# Mutations in a minibinder against a Burkholderia TPR repeat-containing protein

The target is a TPR repeat-containing protein from Burkholderia.

Target sequence: MKLDPANRLALEATGIAAIRRNRPDAAVGIFEGMNRAYPDDAHVIANLAVAYRRTGRIDDAMQLYRRVKTLNPPLAQWLYDEELEGVATP

Starting binder sequence: LSGLSPGEKKELRKLLKKLMKNALQLISQITDDEDDAIEFVKDIAKMFYLIDIVDEVIEMMKEILRKKRQ

Backbone model:
Amino acid sequence: MKLDPANRLALEATGIAAIRRNRPDAAVGIFEGMNRAYPDDAHVIANLAVAYRRTGRIDDAMQLYRRVKTLNPPLAQWLYDEELEGVATP
Amino acid sequence: LSGLSPGEKKELRKLLKKLMKNALQLISQITDDEDDAIEFVKDIAKMFYLIDIVDEVIEMMKEILRKKRQ
Repeated sequence: MKLDPANRLALEATGIAAIRRNRPDAAVGIFEGMNRAYPDDAHVIANLAVAYRRTGRIDDAMQLYRRVKTLNPPLAQWLYDEELEGVATP
Repeated sequence: LSGLSPGEKKELRKLLKKLMKNALQLISQITDDEDDAIEFVKDIAKMFYLIDIVDEVIEMMKEILRKKRQ
């Protein structure tokens, strides 16, 4: 792993906190950086999808949802149910 | 934590503070407002169950913001 676990945890926690505190723009920056470091991590991708959805970038969020669906179907189901239902129609 | 010696608990607290330093730098990039930054710290501390060091981490955050304004 190119990044140590402590740095990964700090990025993840701060990104989640940014979403909770209605700062999704900051979360996008954080999770985009994490996505570059961990490109196949389904949880990073799902968090980025939440951040995209919260900033109005629905098509971007749906692209990431489809990637999560391939990598971790139960997590994709959670992401769809919690964030994407009703805003994303085929 | 009951399985750890007093020395091991001290080293664990040092490591957790190091982890939080990275988060504090990220918070400082998100906000300049002290009260807002403190709420970020509290939210993150809850995620890591770091309640017993939260006051110390808050003081670290205040110092970062003070230096940033200088």

All structures and binding outcomes here are computed, not measured.

## N22G

Q: Does the N22G mutant hold the target more tightly than the starting binder, its parent sequence?

A: Seemingly not; its predicted grip stays similar. N22, on the binder's first helix, only grazes target N7 and A10, and glycine keeps a faint contact with A10. The amide side chain appears to contribute little. The parent sequence is unchanged.

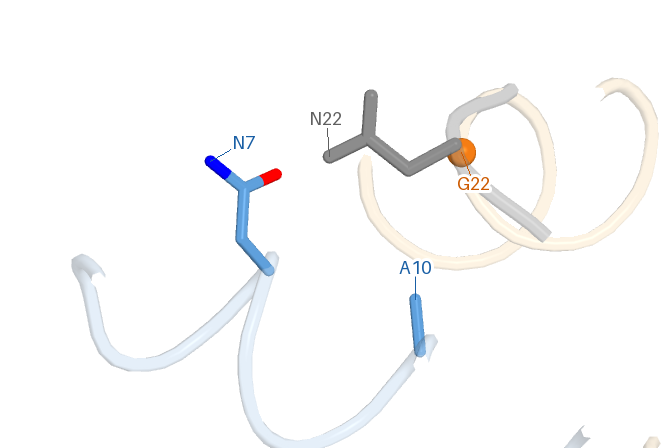
N22G beside target N7 and A10, with the old side chain in gray, the new residue in orange and target residues in blue. Throughout, dashed lines are the polar contacts of just the one model drawn; a bond that most other predictions lack is treated as absent in the text.

## F40I

Q: Should the F40I mutant bind worse than the parent sequence?

A: Yes, it is predicted to bind worse. F40, on the binder's second helix, rests against target A17, A18 and R21, whereas the mutant has no reliable modelled placement. A smaller, branched side chain probably cannot cover this surface as the ring does. F40 stays.

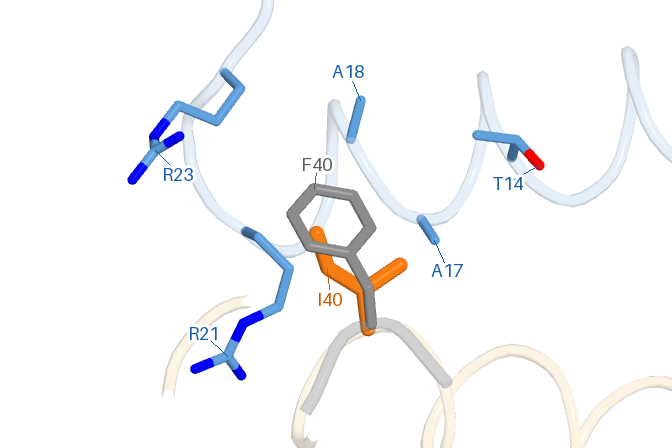
F40I with target T14, A17, A18, R21 and R23.

## D36E

Q: Would the D36E mutant bind more weakly than the parent sequence, or more strongly?

A: Far more strongly, by prediction. In the second helix, binder D36 forms salt bridges with target R21 and R23. E36 bridges only to R23, but binder E39 and D43 now pair with R21, and binder L19 meets target A10. The longer acid may let the helices settle more favorably. This mutant becomes the parent sequence.

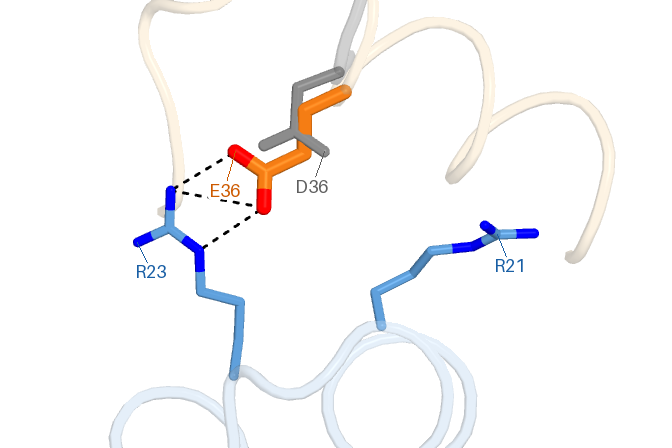
D36E with target R21 and R23.

## L16N

Q: True or false: the L16N mutant would outperform the parent sequence in binding the target.

A: False, the two are predicted to roughly tie. Neither residue at this first-helix position makes a lasting contact with the target, which may explain the tolerance. Binder L19 loses its contact with target A10 at no evident cost. L16 is retained.

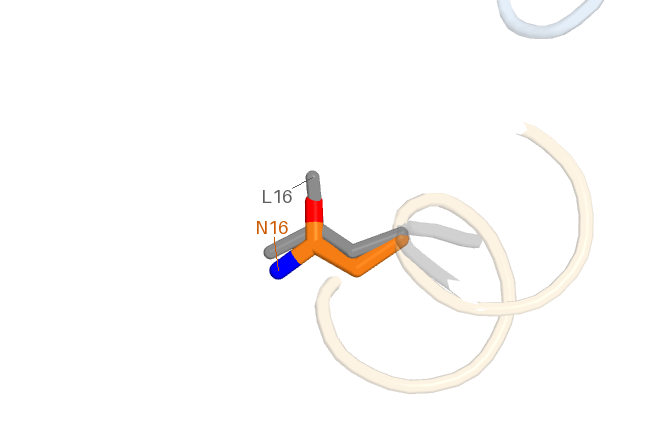
L16N, with no target residue near enough to draw.

## K18Y

Q: Does the K18Y mutant grip the target more tightly?

A: Seemingly not; its predicted grip loosens. Binder K18, in the first helix, forms a salt bridge with target D4 and lies against A6. Tyrosine keeps the A6 contact but offers D4 only a hydrogen bond, and binder L15 loses touch with A6. Giving up the charge pair may be part of the cost. K18 stays.

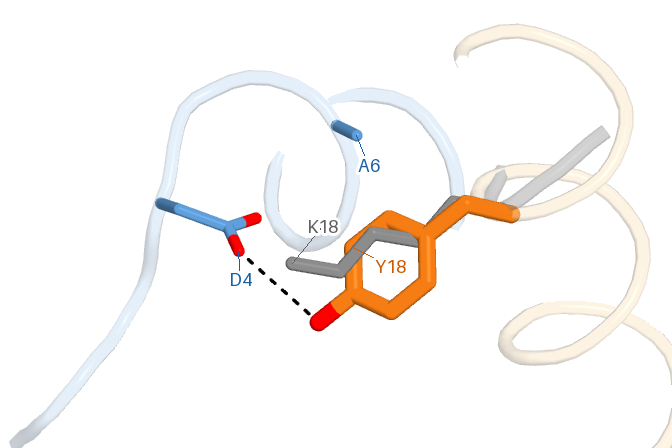
K18Y with target D4 and A6.

## L26M

Q: Should we expect the L26M mutant to bind worse than the parent sequence?

A: Yes, its computed binding is worse. Both side chains reach from the first helix to target A10, L11 and T14, so the local contacts do not explain the drop. Methionine's flexibility could matter, as could a lost contact between binder L15 and target A6. L26 stays.

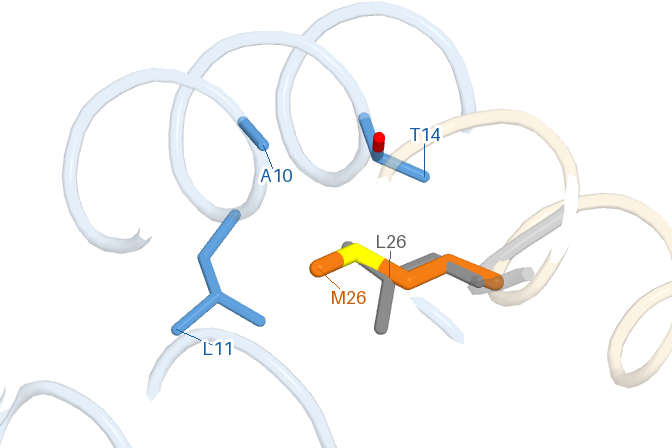
L26M with target A10, L11 and T14.

## I30D

Q: Would the binder's I30D mutation weaken binding or strengthen it?

A: Weaken it greatly, the prediction says. Binder I30, in the first helix, nestles against target R23 and A26 and makes a backbone hydrogen bond to R23. With aspartate, no dependable complex emerges. Despite the nearby arginine, this spot seems to need a nonpolar side chain. The mutation is dropped.

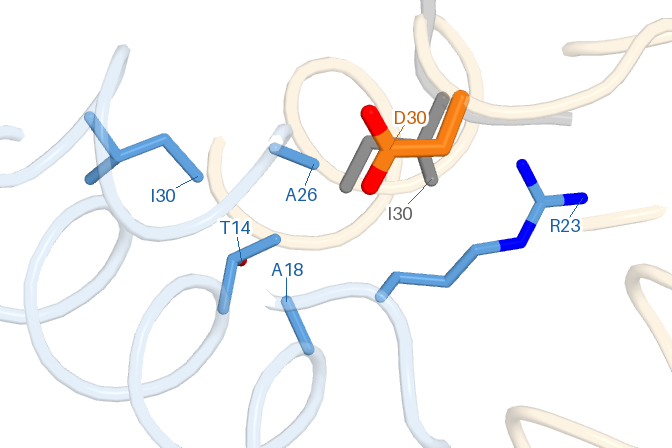
I30D laid onto the parent sequence's pose, with target T14, A18, R23, A26 and I30.

## I27S

Q: True or false: the I27S mutant would bind better than the parent sequence.

A: False, it is predicted to underperform. Either residue only brushes target T14, but contacts shift elsewhere. Binder L15 and K18 leave target A6, and K18 loses its salt bridge to target D4, while binder D43 and I44 gain target R20 and A17, respectively. Isoleucine may help hold the first helix in position. I27 stays.

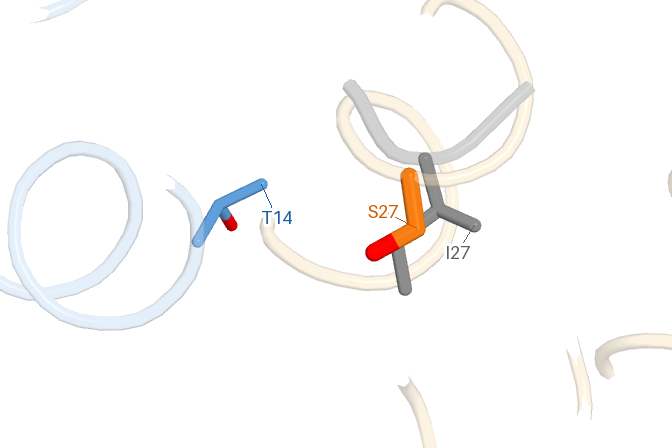
I27S with target T14.

## I44R

Q: Does the I44R mutant hold on to the target more tightly?

A: Seemingly not; its predicted grip is far looser. Binder I44, in the second helix, sits against target A13 and T14, and the mutant cannot be placed with confidence. A long, charged side chain probably fits this tight, largely nonpolar patch poorly. I44 stays.

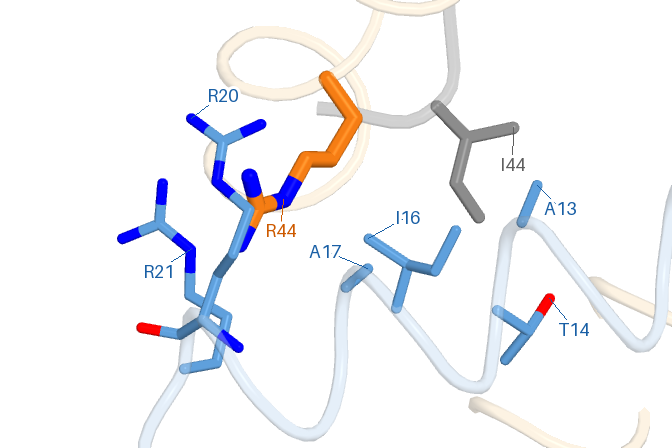
I44R laid onto the parent sequence's pose, with target A13, T14, I16, A17, R20 and R21.

## F40Y

Q: Should the F40Y mutant be a poorer binder than the parent sequence?

A: Yes, it is predicted to be poorer. Tyrosine touches target A17, A18 and R21 just as phenylalanine does, although binder I30 stops packing against target R23. The added hydroxyl may disturb the neighboring fit. With isoleucine also disfavored, the site seems sensitive to exact shape, and F40 stays.

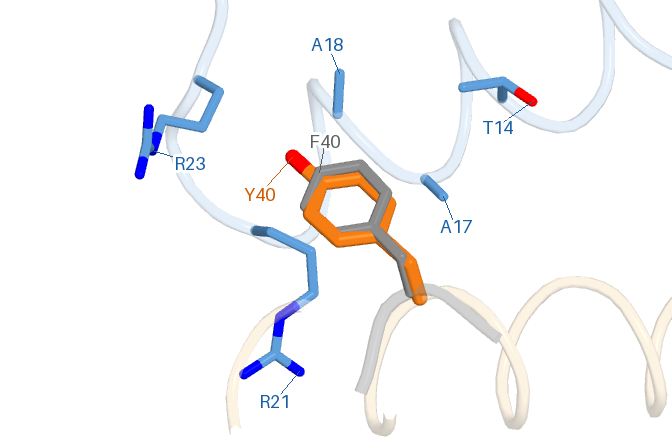
F40Y with target T14, A17, A18, R21 and R23.

## D43L

Q: Would the D43L mutant bind more weakly or more strongly than the parent sequence?

A: More strongly, as modelled. Binder D43, in the second helix, forms a salt bridge with target R21; leucine instead lies against A17, R20 and R21. Binder I44 also gains target A17, while binder E39 loses its bridge to R21 and binder I30 its packing against target R23. Covering the alanine and the arginines' hydrocarbon stems apparently outweighs these losses. The parent sequence is now D36E+D43L.

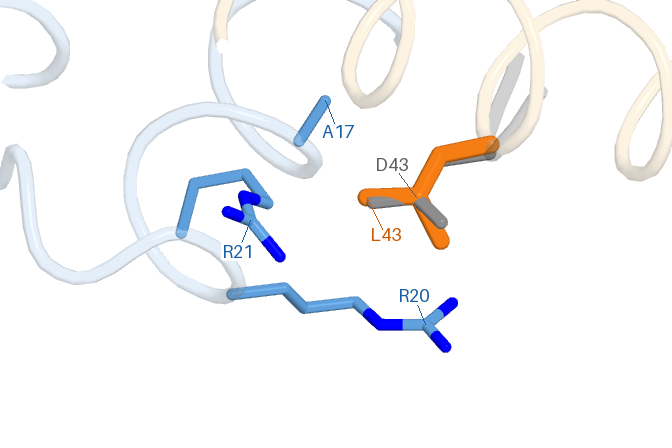
D43L with target A17, R20 and R21.

## M47L

Q: True or false: the M47L mutant would outperform the parent sequence.

A: False, its predicted binding is far worse. Binder M47 extends from the second helix across target A13, I16 and A17, while the mutant finds no convincing bound arrangement. Both side chains are hydrophobic, so methionine's reach and unbranched shape probably matter. M47 stays.

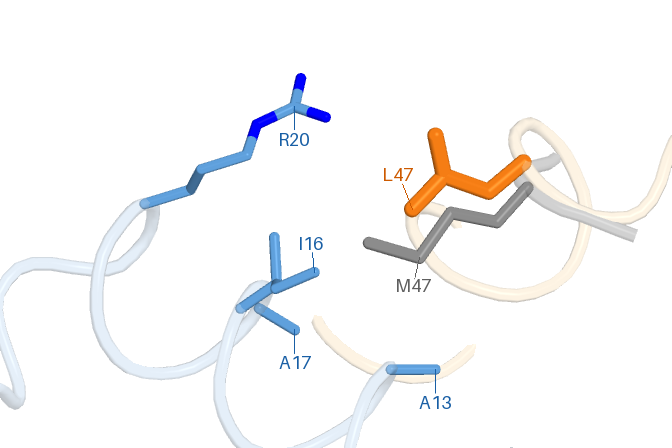
M47L laid onto the parent sequence's pose, with target A13, I16, A17 and R20.

## I30Q

Q: Does the binder hold the target more tightly with the I30Q mutation?

A: Seemingly not; its computed hold weakens sharply. Isoleucine touches target A26 and makes a backbone hydrogen bond to R23, but the mutant's placement is uncertain. Glutamine is neutral, which suggests that aspartate's trouble here goes beyond charge: both remove nonpolar surface. The isoleucine stays.

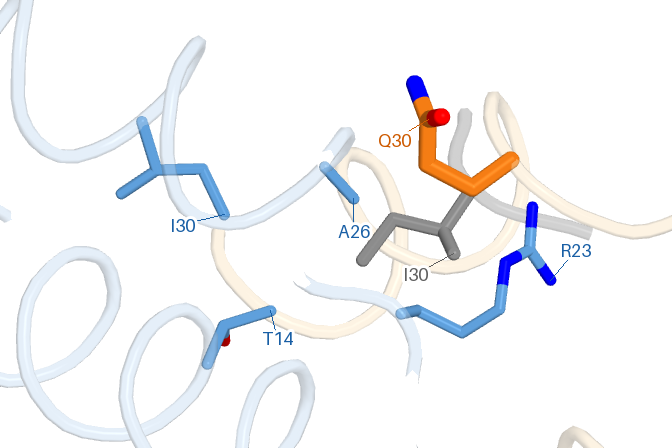
I30Q laid onto the parent sequence's pose, with target T14, R23, A26 and I30.

## I44E

Q: Should the I44E mutant bind worse than the parent sequence?

A: Yes, it is expected to bind far worse. Binder I44 now covers target A13, T14 and A17, and glutamate yields no trustworthy complex. Since both charges fare badly here, the likely penalty is burying a charged group in place of hydrophobic packing. I44 stays.

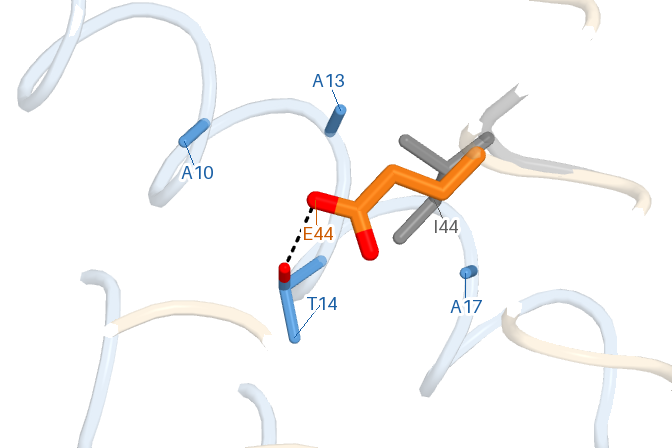
I44E with target A10, A13, T14 and A17.

## L19A

Q: Would the L19A mutant be a weaker or a stronger binder than the parent sequence?

A: Stronger, according to the prediction. In the first helix, binder L19 contacts target A6, L9 and A10. Alanine keeps only A6 and L9, but binder L15 gains target L9 and binder A23 gains target A10. The smaller side chain may let the helix lie closer. L19A joins the parent sequence.

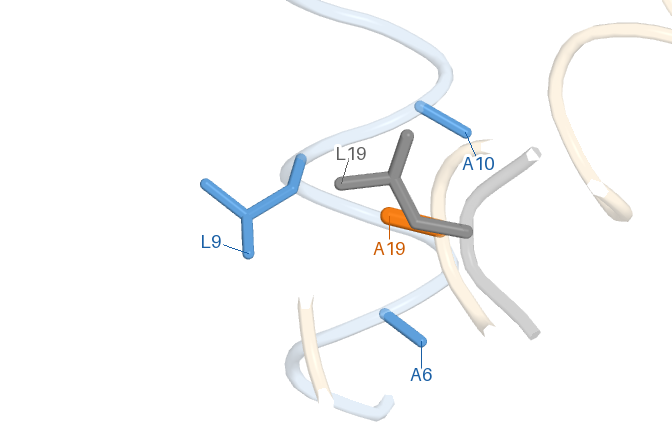
L19A with target A6, L9 and A10.

## L26I

Q: True or false: the L26I mutant would beat the parent sequence at binding the target.

A: False, their predicted binding is about equal. Isoleucine preserves leucine's contacts with target A10, L11 and T14, and binder F40 picks up T14. Taken with L26M, this suggests a preference for compact, branched hydrophobic side chains. L26 is retained.

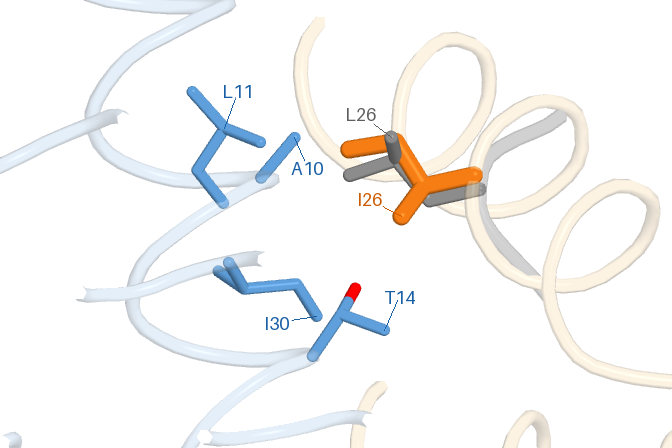
L26I with target A10, L11, T14 and I30.

## L19A+D36E+D43L

The best design of the series carries L19A+D36E+D43L. It is predicted to bind far better than the starting binder, with a confidently modelled interface.

Final sequence: LSGLSPGEKKELRKLLKKAMKNALQLISQITDDEDEAIEFVKLIAKMFYLIDIVDEVIEMMKEILRKKRQ

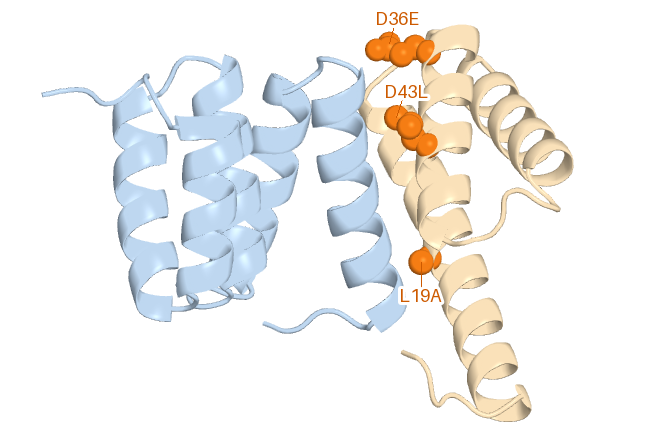
The final complex, with the target in pale blue, the binder in pale orange and the side chains of L19A+D36E+D43L as orange spheres.

## What this target wants from a binder

The predictions favor two helices laying nonpolar side chains over the target's alanine-rich surface. On the binder's second helix, they favor phenylalanine at 40, isoleucine at 44 and methionine at 47, together covering target A13, T14, I16, A17 and A18. On the first, they favor a small alanine at 19, leucine or isoleucine at 26 and isoleucine at 30, with K18 and I27 preserved.

The target's arginines invite two kinds of partner. Glutamate at binder position 36 pairs with the charge of target R23, while leucine at 43, lying against target A17, R20 and R21, is preferred to a salt-bridging aspartate.

The predictions argue most strongly against polar residues at binder position 30, charges at 44 and leucine at 47. Even the conservative F40Y and L26M reduce predicted binding, so shape appears to matter alongside hydrophobicity. Binder positions 16 and 22, which make little or no contact, tolerate the mutations tried.